Q: The target is a type 11 methyltransferase from Alphaproteobacteria, possibly just one domain: MRTLGYSDAYLGFLASGPRARAVDHVCDVGCGTGAFAEAWMGIYGAAANVTLMDPSELMLDRAAAALMRRGGDVATVQAGIEGFRPTGPFDHLLMAHVIEHVPDPTAALRQLRGWVTPGARLWLVVSKPHWCNAIIWLQWRHRAFQEVEVTAVLQDTGWRLEDTYAFPSGPPSRTSRGYLATAI

The starting binder is a nanobody: QVQLVESGGGSVQAGGSLRLSCAASGYPVTSFSMGWFRQAPGKEREGVAALLSKFGLTYYADSVKGRFTVSLDNAKNTVYLQMNSLKPEDTALYYCAANRNARRLTEPPEQYDYWGQGTQVTVSA

The predicted pose of the binder on its target:
């Protein structure tokens, strides 16, 4: 099932950056129900070469079903980032709302760098802390600080930040930010 | 009917290399999710490597990463496990396994439909 607002938001993010090739291999890391991969397939078609990765079998089953309803034939990997060691590189990595839940974000992004060769793209979506009105001023300063933190971790792990993306409307516009990075 | 036959096992000194083969008949290996497993005496069977050739994906357990490599010879319908820099801890009975669900790279052992008989690898210090 497509979550209202998220598939459309991911389409906007993907459309804002460089266009991929039809033959490019993409992995949705921590795919959840598959919304990010679904947006990818919405742009590049059912023949897109998509791998879904999540430690939850339930999430993988739901995500695979969603993409198969669009006519996709997709690979699945039941693993966490730490346990997966592909030898064939991906051209694109999609990762939304995963970095917030890993014990060591630096280690995770370094691991992802090992899954690709230089020039590959990382399409990263990171949640911001959800806090009430007393935090609006701190949220703005905290948001800028968190962007600097995300940028620093990317640089430290072999990724060059190319652009950031502000979601224009819908649920992710207040709680998330997109980061487009390239493997060095 | 699908049959998997392993070969290439043997004895080798630590630091040596072996190449295991898994010859399949009855179905193309490119239509399976293929796995390599091993079982040391007194231990449970553990996954070592996996291949999902339709999607160009491989997996390796942390204990063998960088030392073991999976490959495919489509013409011979055979999957290989190249084992380099072998250690005594690698001593085990090695199995290849296949799952008709060609979309999942890794599975628990009970999800694999077909198993070979196993080939012994012994690494001496």
């Amino acid at each position: 099932m497509r979550t209202l607002g998220y598939s459309d938001a991911y389409l906007g993010f993907l459309a804002s950056g460089p266009r991929a090739r039809a033959v490019d291999h993409v992995c949705d890391v921590g795919c959840g129900t598959g919304a990010f991969a679904e947006a990818w397939m919405g742009i590049y078609g059912a023949a897109a070469n998509v791998t879904l990765m999540d430690p939850s079998e339930l999430m993988l089953d739901r995500a695979a079903a969603a993409l198969m309803r669009r006519g996709g034939d997709v690979a699945t990997v039941q693993a966490g980032i730490e346990g997966f060691r592909p030898t064939g590189p991906f051209d694109h990595l999609l990762m939304a709302h995963v970095i917030e839940h890993v014990p060591d974000p630096t280690a995770a992004l370094r691991q992802l760098r090992g899954w690709v060769t230089p020039g590959a793209r990382l399409w990263l979506v990171v949640s911001k802390p959800h806090w009430c009105n007393a935090i609006i001023w701190l949220q703005w300063r905290h948001r800028a600080f968190q962007e600097v933190e995300v940028t620093a971790v990317l640089q430290d792990t072999g990724w060059r930040l190319e652009d950031t993306y502000a979601f224009p409307s819908g649920p992710p516009s207040r709680t998330s930010r997109g980061y487009l990075a390239t493997a060095i | 009917q699908v049959q998997l036959v392993e070969s290439g096992g043997g004895s080798v000194q630590a630091g040596g290399s072996l190449r295991l083969s898994c010859a399949a008949s009855g179905y193309p290996v490119t239509s399976f999710s293929m796995g390599w497993f091993r079982q040391a005496p007194g231990k449970e069977r553990e996954g070592v490597a996996a291949l999902l050739s339709k999607f160009g994906l491989t997996y390796y357990a942390d204990s063998v990463k960088g030392r073991f490599t999976v490959s495919l010879d489509n013409a011979k319908n055979t999957v290989y496990l190249q084992m380099n820099s072998l250690k005594p801890e690698d001593t085990a009975l090695y199995y290849c396994a296949a799952n008709r669900n060609a979309r999942r790279l890794t599975e628990p052992p009970e999800q694999y439909d077909y198993w070979g008989q196993g080939t012994q690898v012994t690494v001496s210090a």

Where do they meet?

A: CDR2 and CDR3 lie against the target's strand around A75 to Q78. CDR2 also reaches the target's loop residues D73 and T87, and CDR3 its helix carrying E57 and D61. Numbering is sequential along each chain, with no antibody scheme. All structures and binding outcomes here are computed, not measured.

Q: The first candidate is R103N. In CDR3, R103 rests against the target's V74 and pairs backbones with T76. Does the replacement leave binding unchanged?

A: No, predicted binding goes up. N103 keeps the pairing and adds hydrogen bonds to the target's D73, T76 and V74 backbone. A short amide probably suits these nearby polar groups. This becomes the working design.

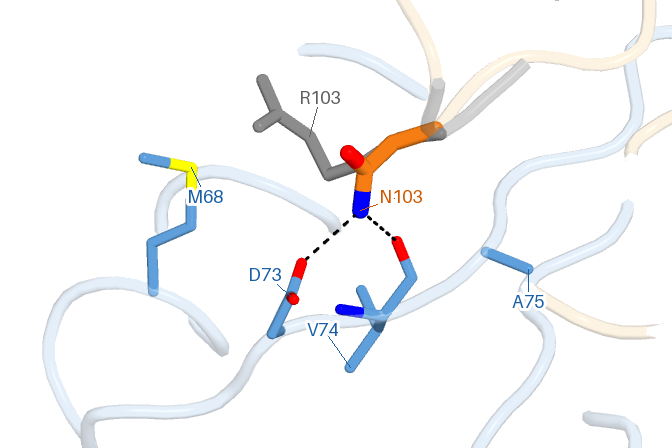
R103N near the target's D73 and V74, with the old side chain gray, the new one orange and target residues blue. The close-ups each come from a single predicted structure, whose polar contacts are dashed; the text goes by what most predictions agree on, which may be fewer bonds.

Q: In CDR2, L57 touches the target's F90, and Y59 its F84. Do L57Y and Y59F together reduce affinity?

A: No, predicted affinity seems steady. Y57 hydrogen-bonds to the target's H25 and T51 and packs more widely, while F59 lies against A79 and G83. The binder's D62 loses its salt bridge to the target's R85, so gains and losses may cancel. Neither replacement is kept.

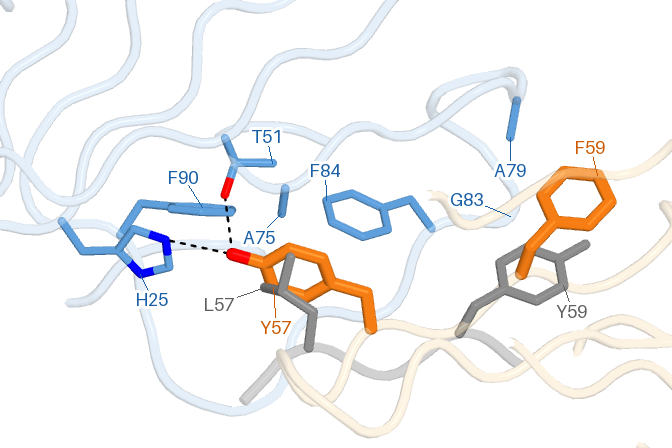
L57Y and Y59F with the target's H25, T51, A79, G83 and F84.

Q: L57 still touches the target's F90, and P108 in CDR3 only grazes its Q78. True or false: L57I with P108K would favor binding.

A: True, and the predicted gain is large. I57 settles against the target's T51 and F84, and the binder's L52 now meets the target's A75. K108 hardly reaches Q78. Branched isoleucine may fit better, or removing proline may relax CDR3, but neither effect is isolated. Both enter the working design.

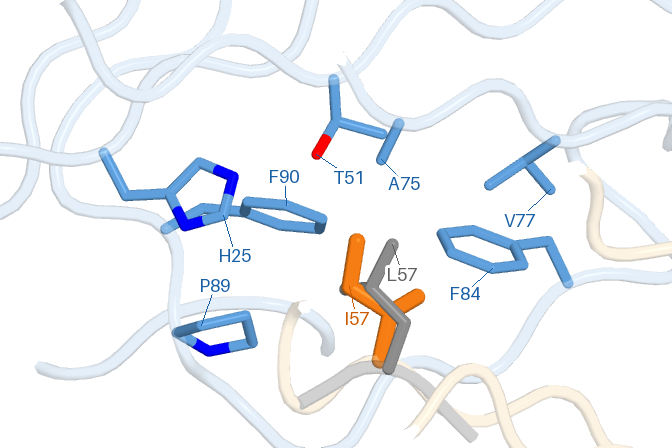
L57I among the target's T51, F84 and F90.

Q: N103 hydrogen-bonds to the target's D73, V74 and T76. Does going back with N103R leave binding unchanged?

A: No, modelled binding goes down. Arginine forms a salt bridge with D73 but gives up the hydrogen bond to the V74 backbone. Charge pairing apparently cannot make up for the amide's fit, so N103 stays.

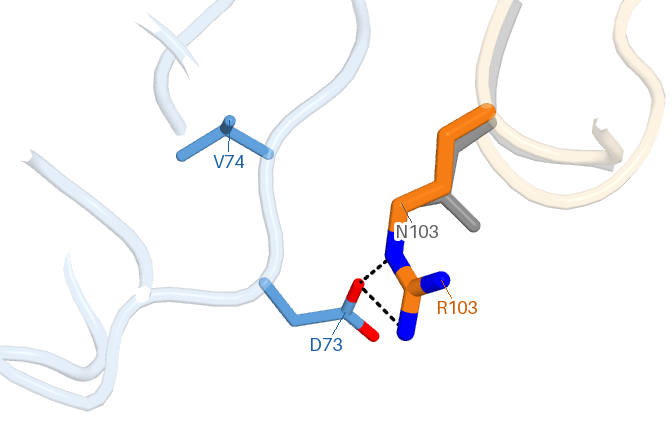
N103R beside the target's D73 and V74.

Q: In CDR2, T58 hydrogen-bonds to the target's T87, and Y59 now covers its A79, G83 and F84. Do T58M and Y59P reduce affinity?

A: Yes, computed affinity seems to decrease. Methionine has no hydroxyl and only brushes T87, while proline retains just the F84 contact. Either loss could be responsible, and the pair is dropped.

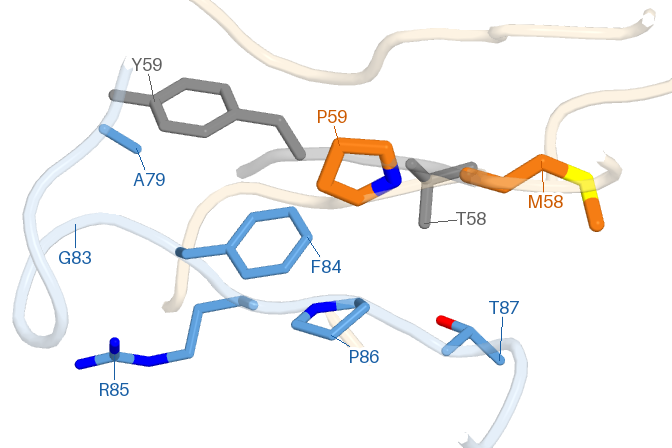
T58M and Y59P along the target's A79 and G83 to T87.

Q: N103F replaces the amide that bonds to the target's D73 and V74. True or false: it would favor binding.

A: False; it is predicted to disfavor binding strongly. The backbone bonds to the target's T76 survive, but the ring lies against D73 with no hydrogen bond to offer, and the binder's K54 loses its salt bridge there. Covering a carboxylate with a nonpolar group is probably costly. N103 stays.

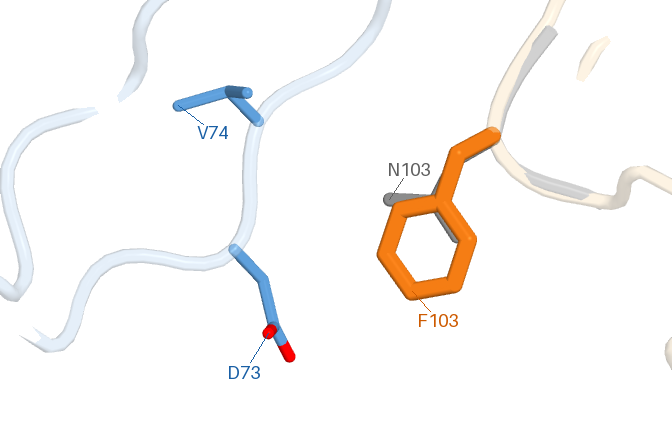
N103F next to the target's D73 and V74.

Q: R104 in CDR3 forms a salt bridge with the target's D61, leans on L60 and hydrogen-bonds to T76. Does R104V leave binding unchanged?

A: No, predicted binding falls. Valine scarcely meets T76 and loses the other contacts. It likely lacks both the reach and the charge for this acidic helix, so R104 remains.

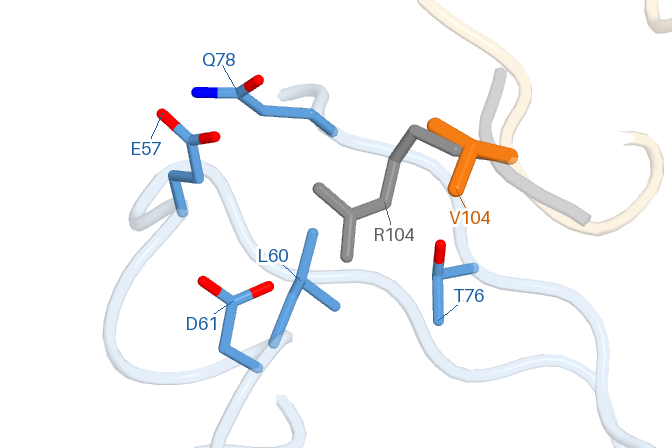
R104V with the target's E57, L60, D61 and T76.

Q: Y59 spans the target's A79, G83 and F84. Does Y59E alone reduce affinity?

A: Yes, it seems to in the model. Glutamate touches only F84. A charged side chain is probably a poor substitute for a flat ring on this largely nonpolar patch. Y59 is retained.

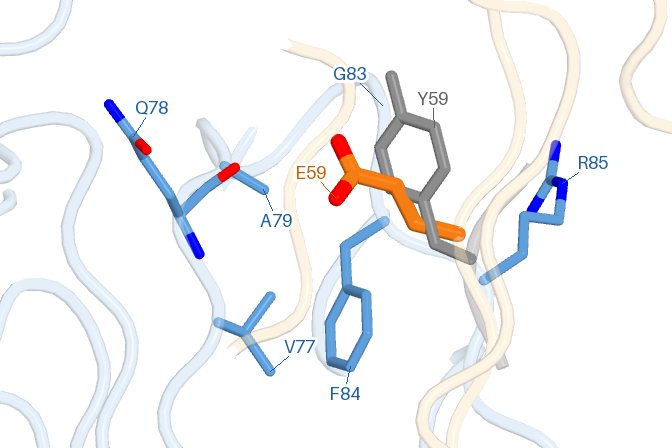
Y59E near the target's A79, G83 and F84.

Q: T106 in CDR3 hydrogen-bonds to the target's Q78. True or false: T106H would favor binding.

A: False; it is expected to weaken binding. Histidine loses that bond, and the binder's I57 comes away from the target's T51 and F84. The larger ring may shift how the nanobody sits. T106 stays.

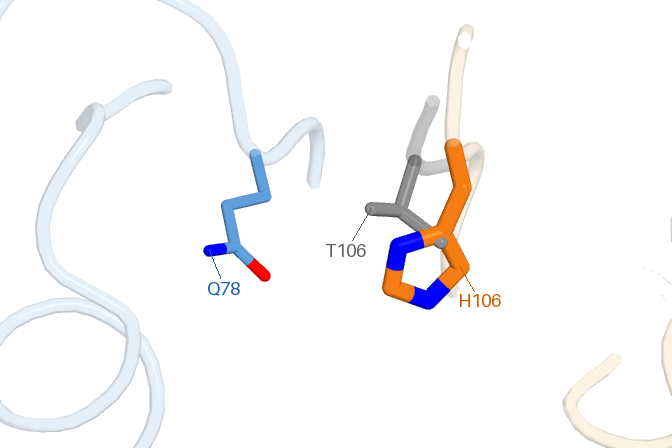
T106H beside the target's Q78.

Q: I57 rests on the target's T51 and F84, while K108 skims its Q78. Do I57L and K108L leave binding unchanged?

A: Yes, essentially unchanged in the prediction. Both leucines make only faint contact, and the binder's T106 loses its bond to Q78. This cautions against crediting the earlier gain to isoleucine or lysine specifically. Losing P108 may have mattered, though the contacts don't settle it. The working design keeps I57 and K108.

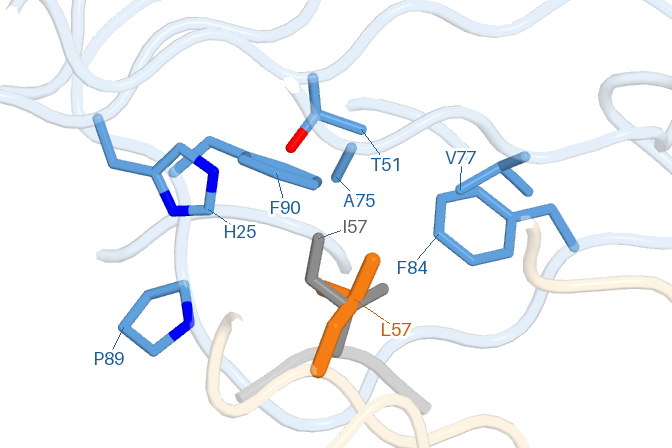
I57L among the target's H25, T51, V77 and F84.

Q: F55 in CDR2 lies across the target's D73, V74 and A75, and R104 holds its D61, L60 and T76. Do F55Y and R104Q reduce affinity?

A: Yes, predicted affinity drops sharply, and the model finds no reliable bound arrangement. Glutamine removes the charge that paired with D61 and tyrosine adds a hydroxyl, but there are no trustworthy contacts to apportion blame. Both are discarded.

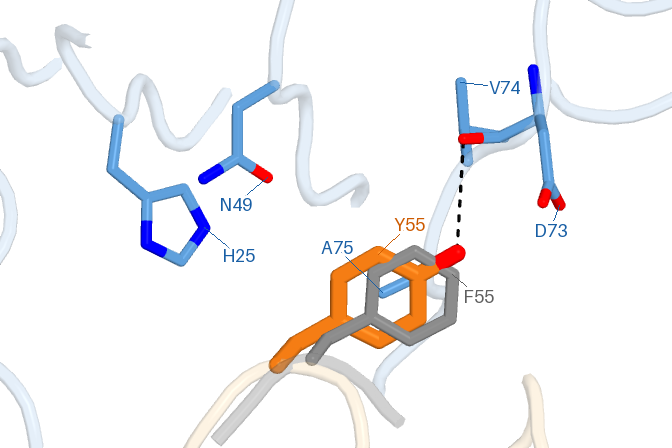
F55Y with the target's H25, D73, V74 and A75.

Q: Besides F55 on the target's D73 to A75, L105 in CDR3 touches its V77 and pairs backbones with T76 and Q78. True or false: F55K with L105F would favor binding.

A: False; predicted binding is far weaker, with no convincing placement of the binder. Losing the ring at 55 or adding bulk at 105 could each disturb packing along the strand. Neither is carried forward.

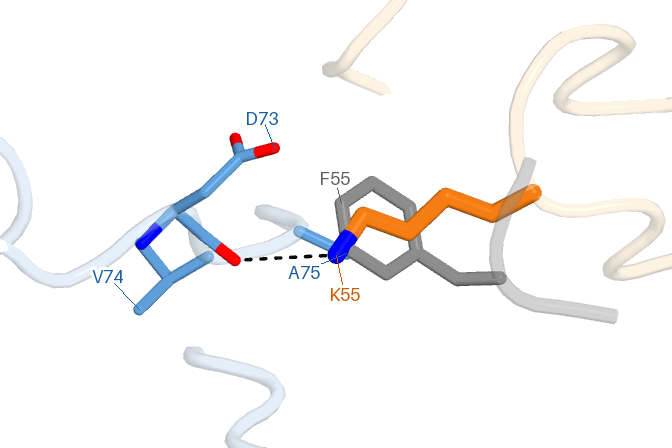
F55K by the target's D73, V74 and A75.

Q: N103 bonds to the target's D73, V74 and T76, and R104 to its D61 and T76. Do N103R and R104K leave binding unchanged?

A: No, computed binding goes down a long way. R103 forms a salt bridge with D73 and K104 with the target's E57, but the D61 bridge, the L60 packing and some bonds to T76 vanish. The loss exceeds that of N103R alone, suggesting that positive charge at 104 is not enough. The working design stands.

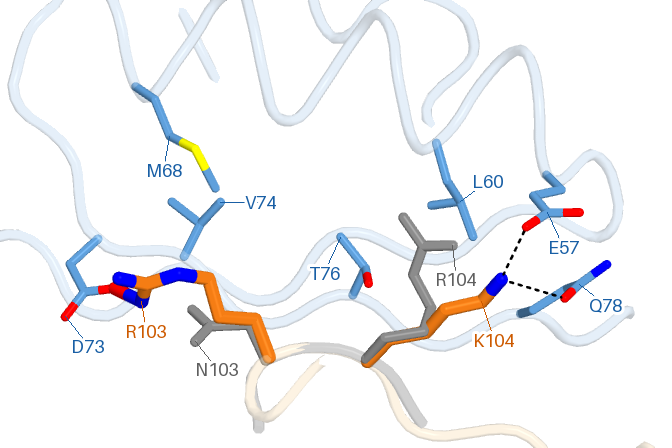
N103R and R104K with the target's E57, L60, D73 and T76.

Q: L105 sits on the target's V77, its backbone paired with T76 and Q78. Does L105Y reduce affinity?

A: Yes, modelled affinity seems to decrease. Tyrosine keeps those contacts and reaches the target's F84, but the binder's I57 loses T51 and F84, and its L52 loses A75. The ring may crowd CDR2 off the surface, so leucine stays.

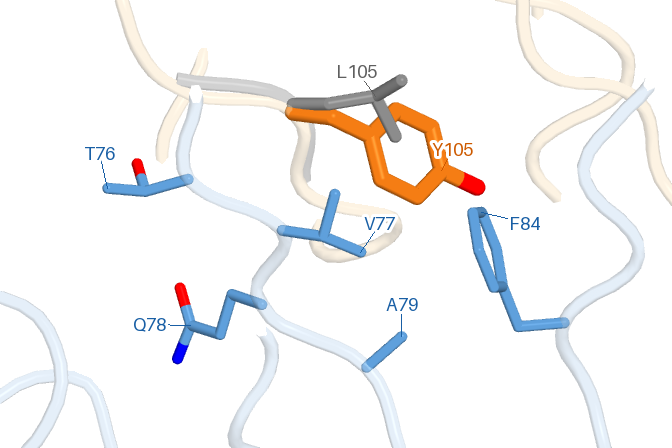
L105Y near the target's T76, V77, Q78 and F84.

Q: F55 covers the target's D73 to A75, and L105 its V77. True or false: F55I with L105E would favor binding.

A: False; it would strongly disfavor binding in the model, which yields no dependable complex. A carboxylate against V77 or the missing ring at 55 could explain it, but the two are not separated. Both are dropped.

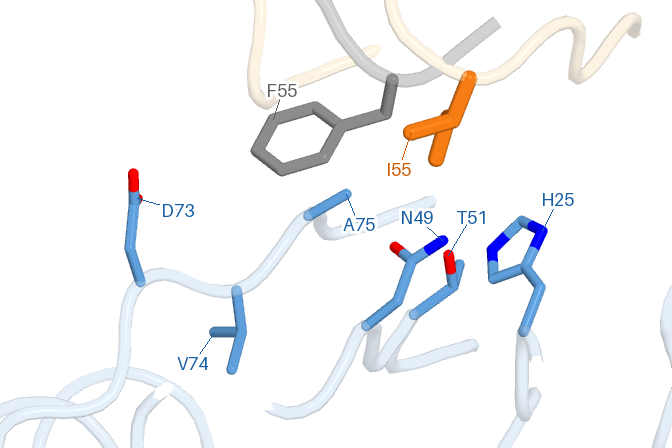
F55I with the target's T51, D73, V74 and A75.

Q: Which design is best overall?

A: The one carrying R103N, L57I and P108K: QVQLVESGGGSVQAGGSLRLSCAASGYPVTSFSMGWFRQAPGKEREGVAALLSKFGITYYADSVKGRFTVSLDNAKNTVYLQMNSLKPEDTALYYCAANRNANRLTEKPEQYDYWGQGTQVTVSA

It is predicted to bind far better than the start, with moderate confidence in the interface.

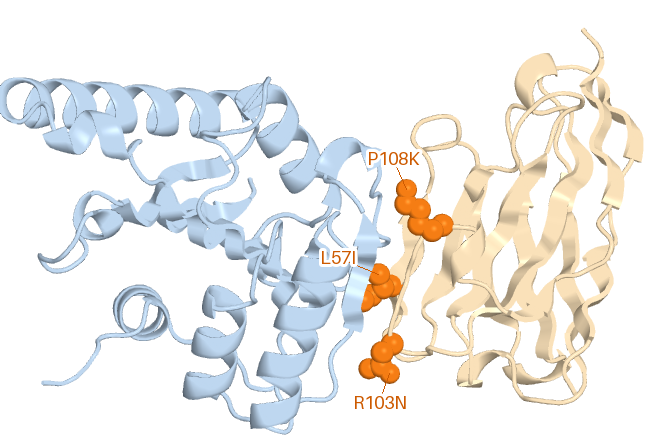
The final complex, with the target pale blue, the binder pale orange and side chains that differ from the start as orange spheres.

Q: What does this target want from a binder?

A: The predictions favor a CDR3 whose backbone pairs with the target's strand at T76 and Q78. Along it, they prefer a short amide at 103 for the target's D73 and V74, arginine at 104 for D61 and L60, leucine at 105 against V77, and a small hydroxyl at 106 for Q78.

In CDR2, they favor an aromatic ring at 59 over the target's A79, G83 and F84, while position 57 appears to accept several hydrophobic shapes. The best design also keeps F55 on the target's D73 to A75 and T58 bonded to its T87, though neither was changed alone. K54, also retained, pairs with the target's D73. Position 108 hardly contacts the target, and lysine and leucine both appear tolerated.

The predictions argue against arginine or phenylalanine at 103, shorter side chains at 104, bulky rings at 105 or 106, and an acid at 59. Extra salt bridges or wider packing are not expected to help when they cost the contacts already in place.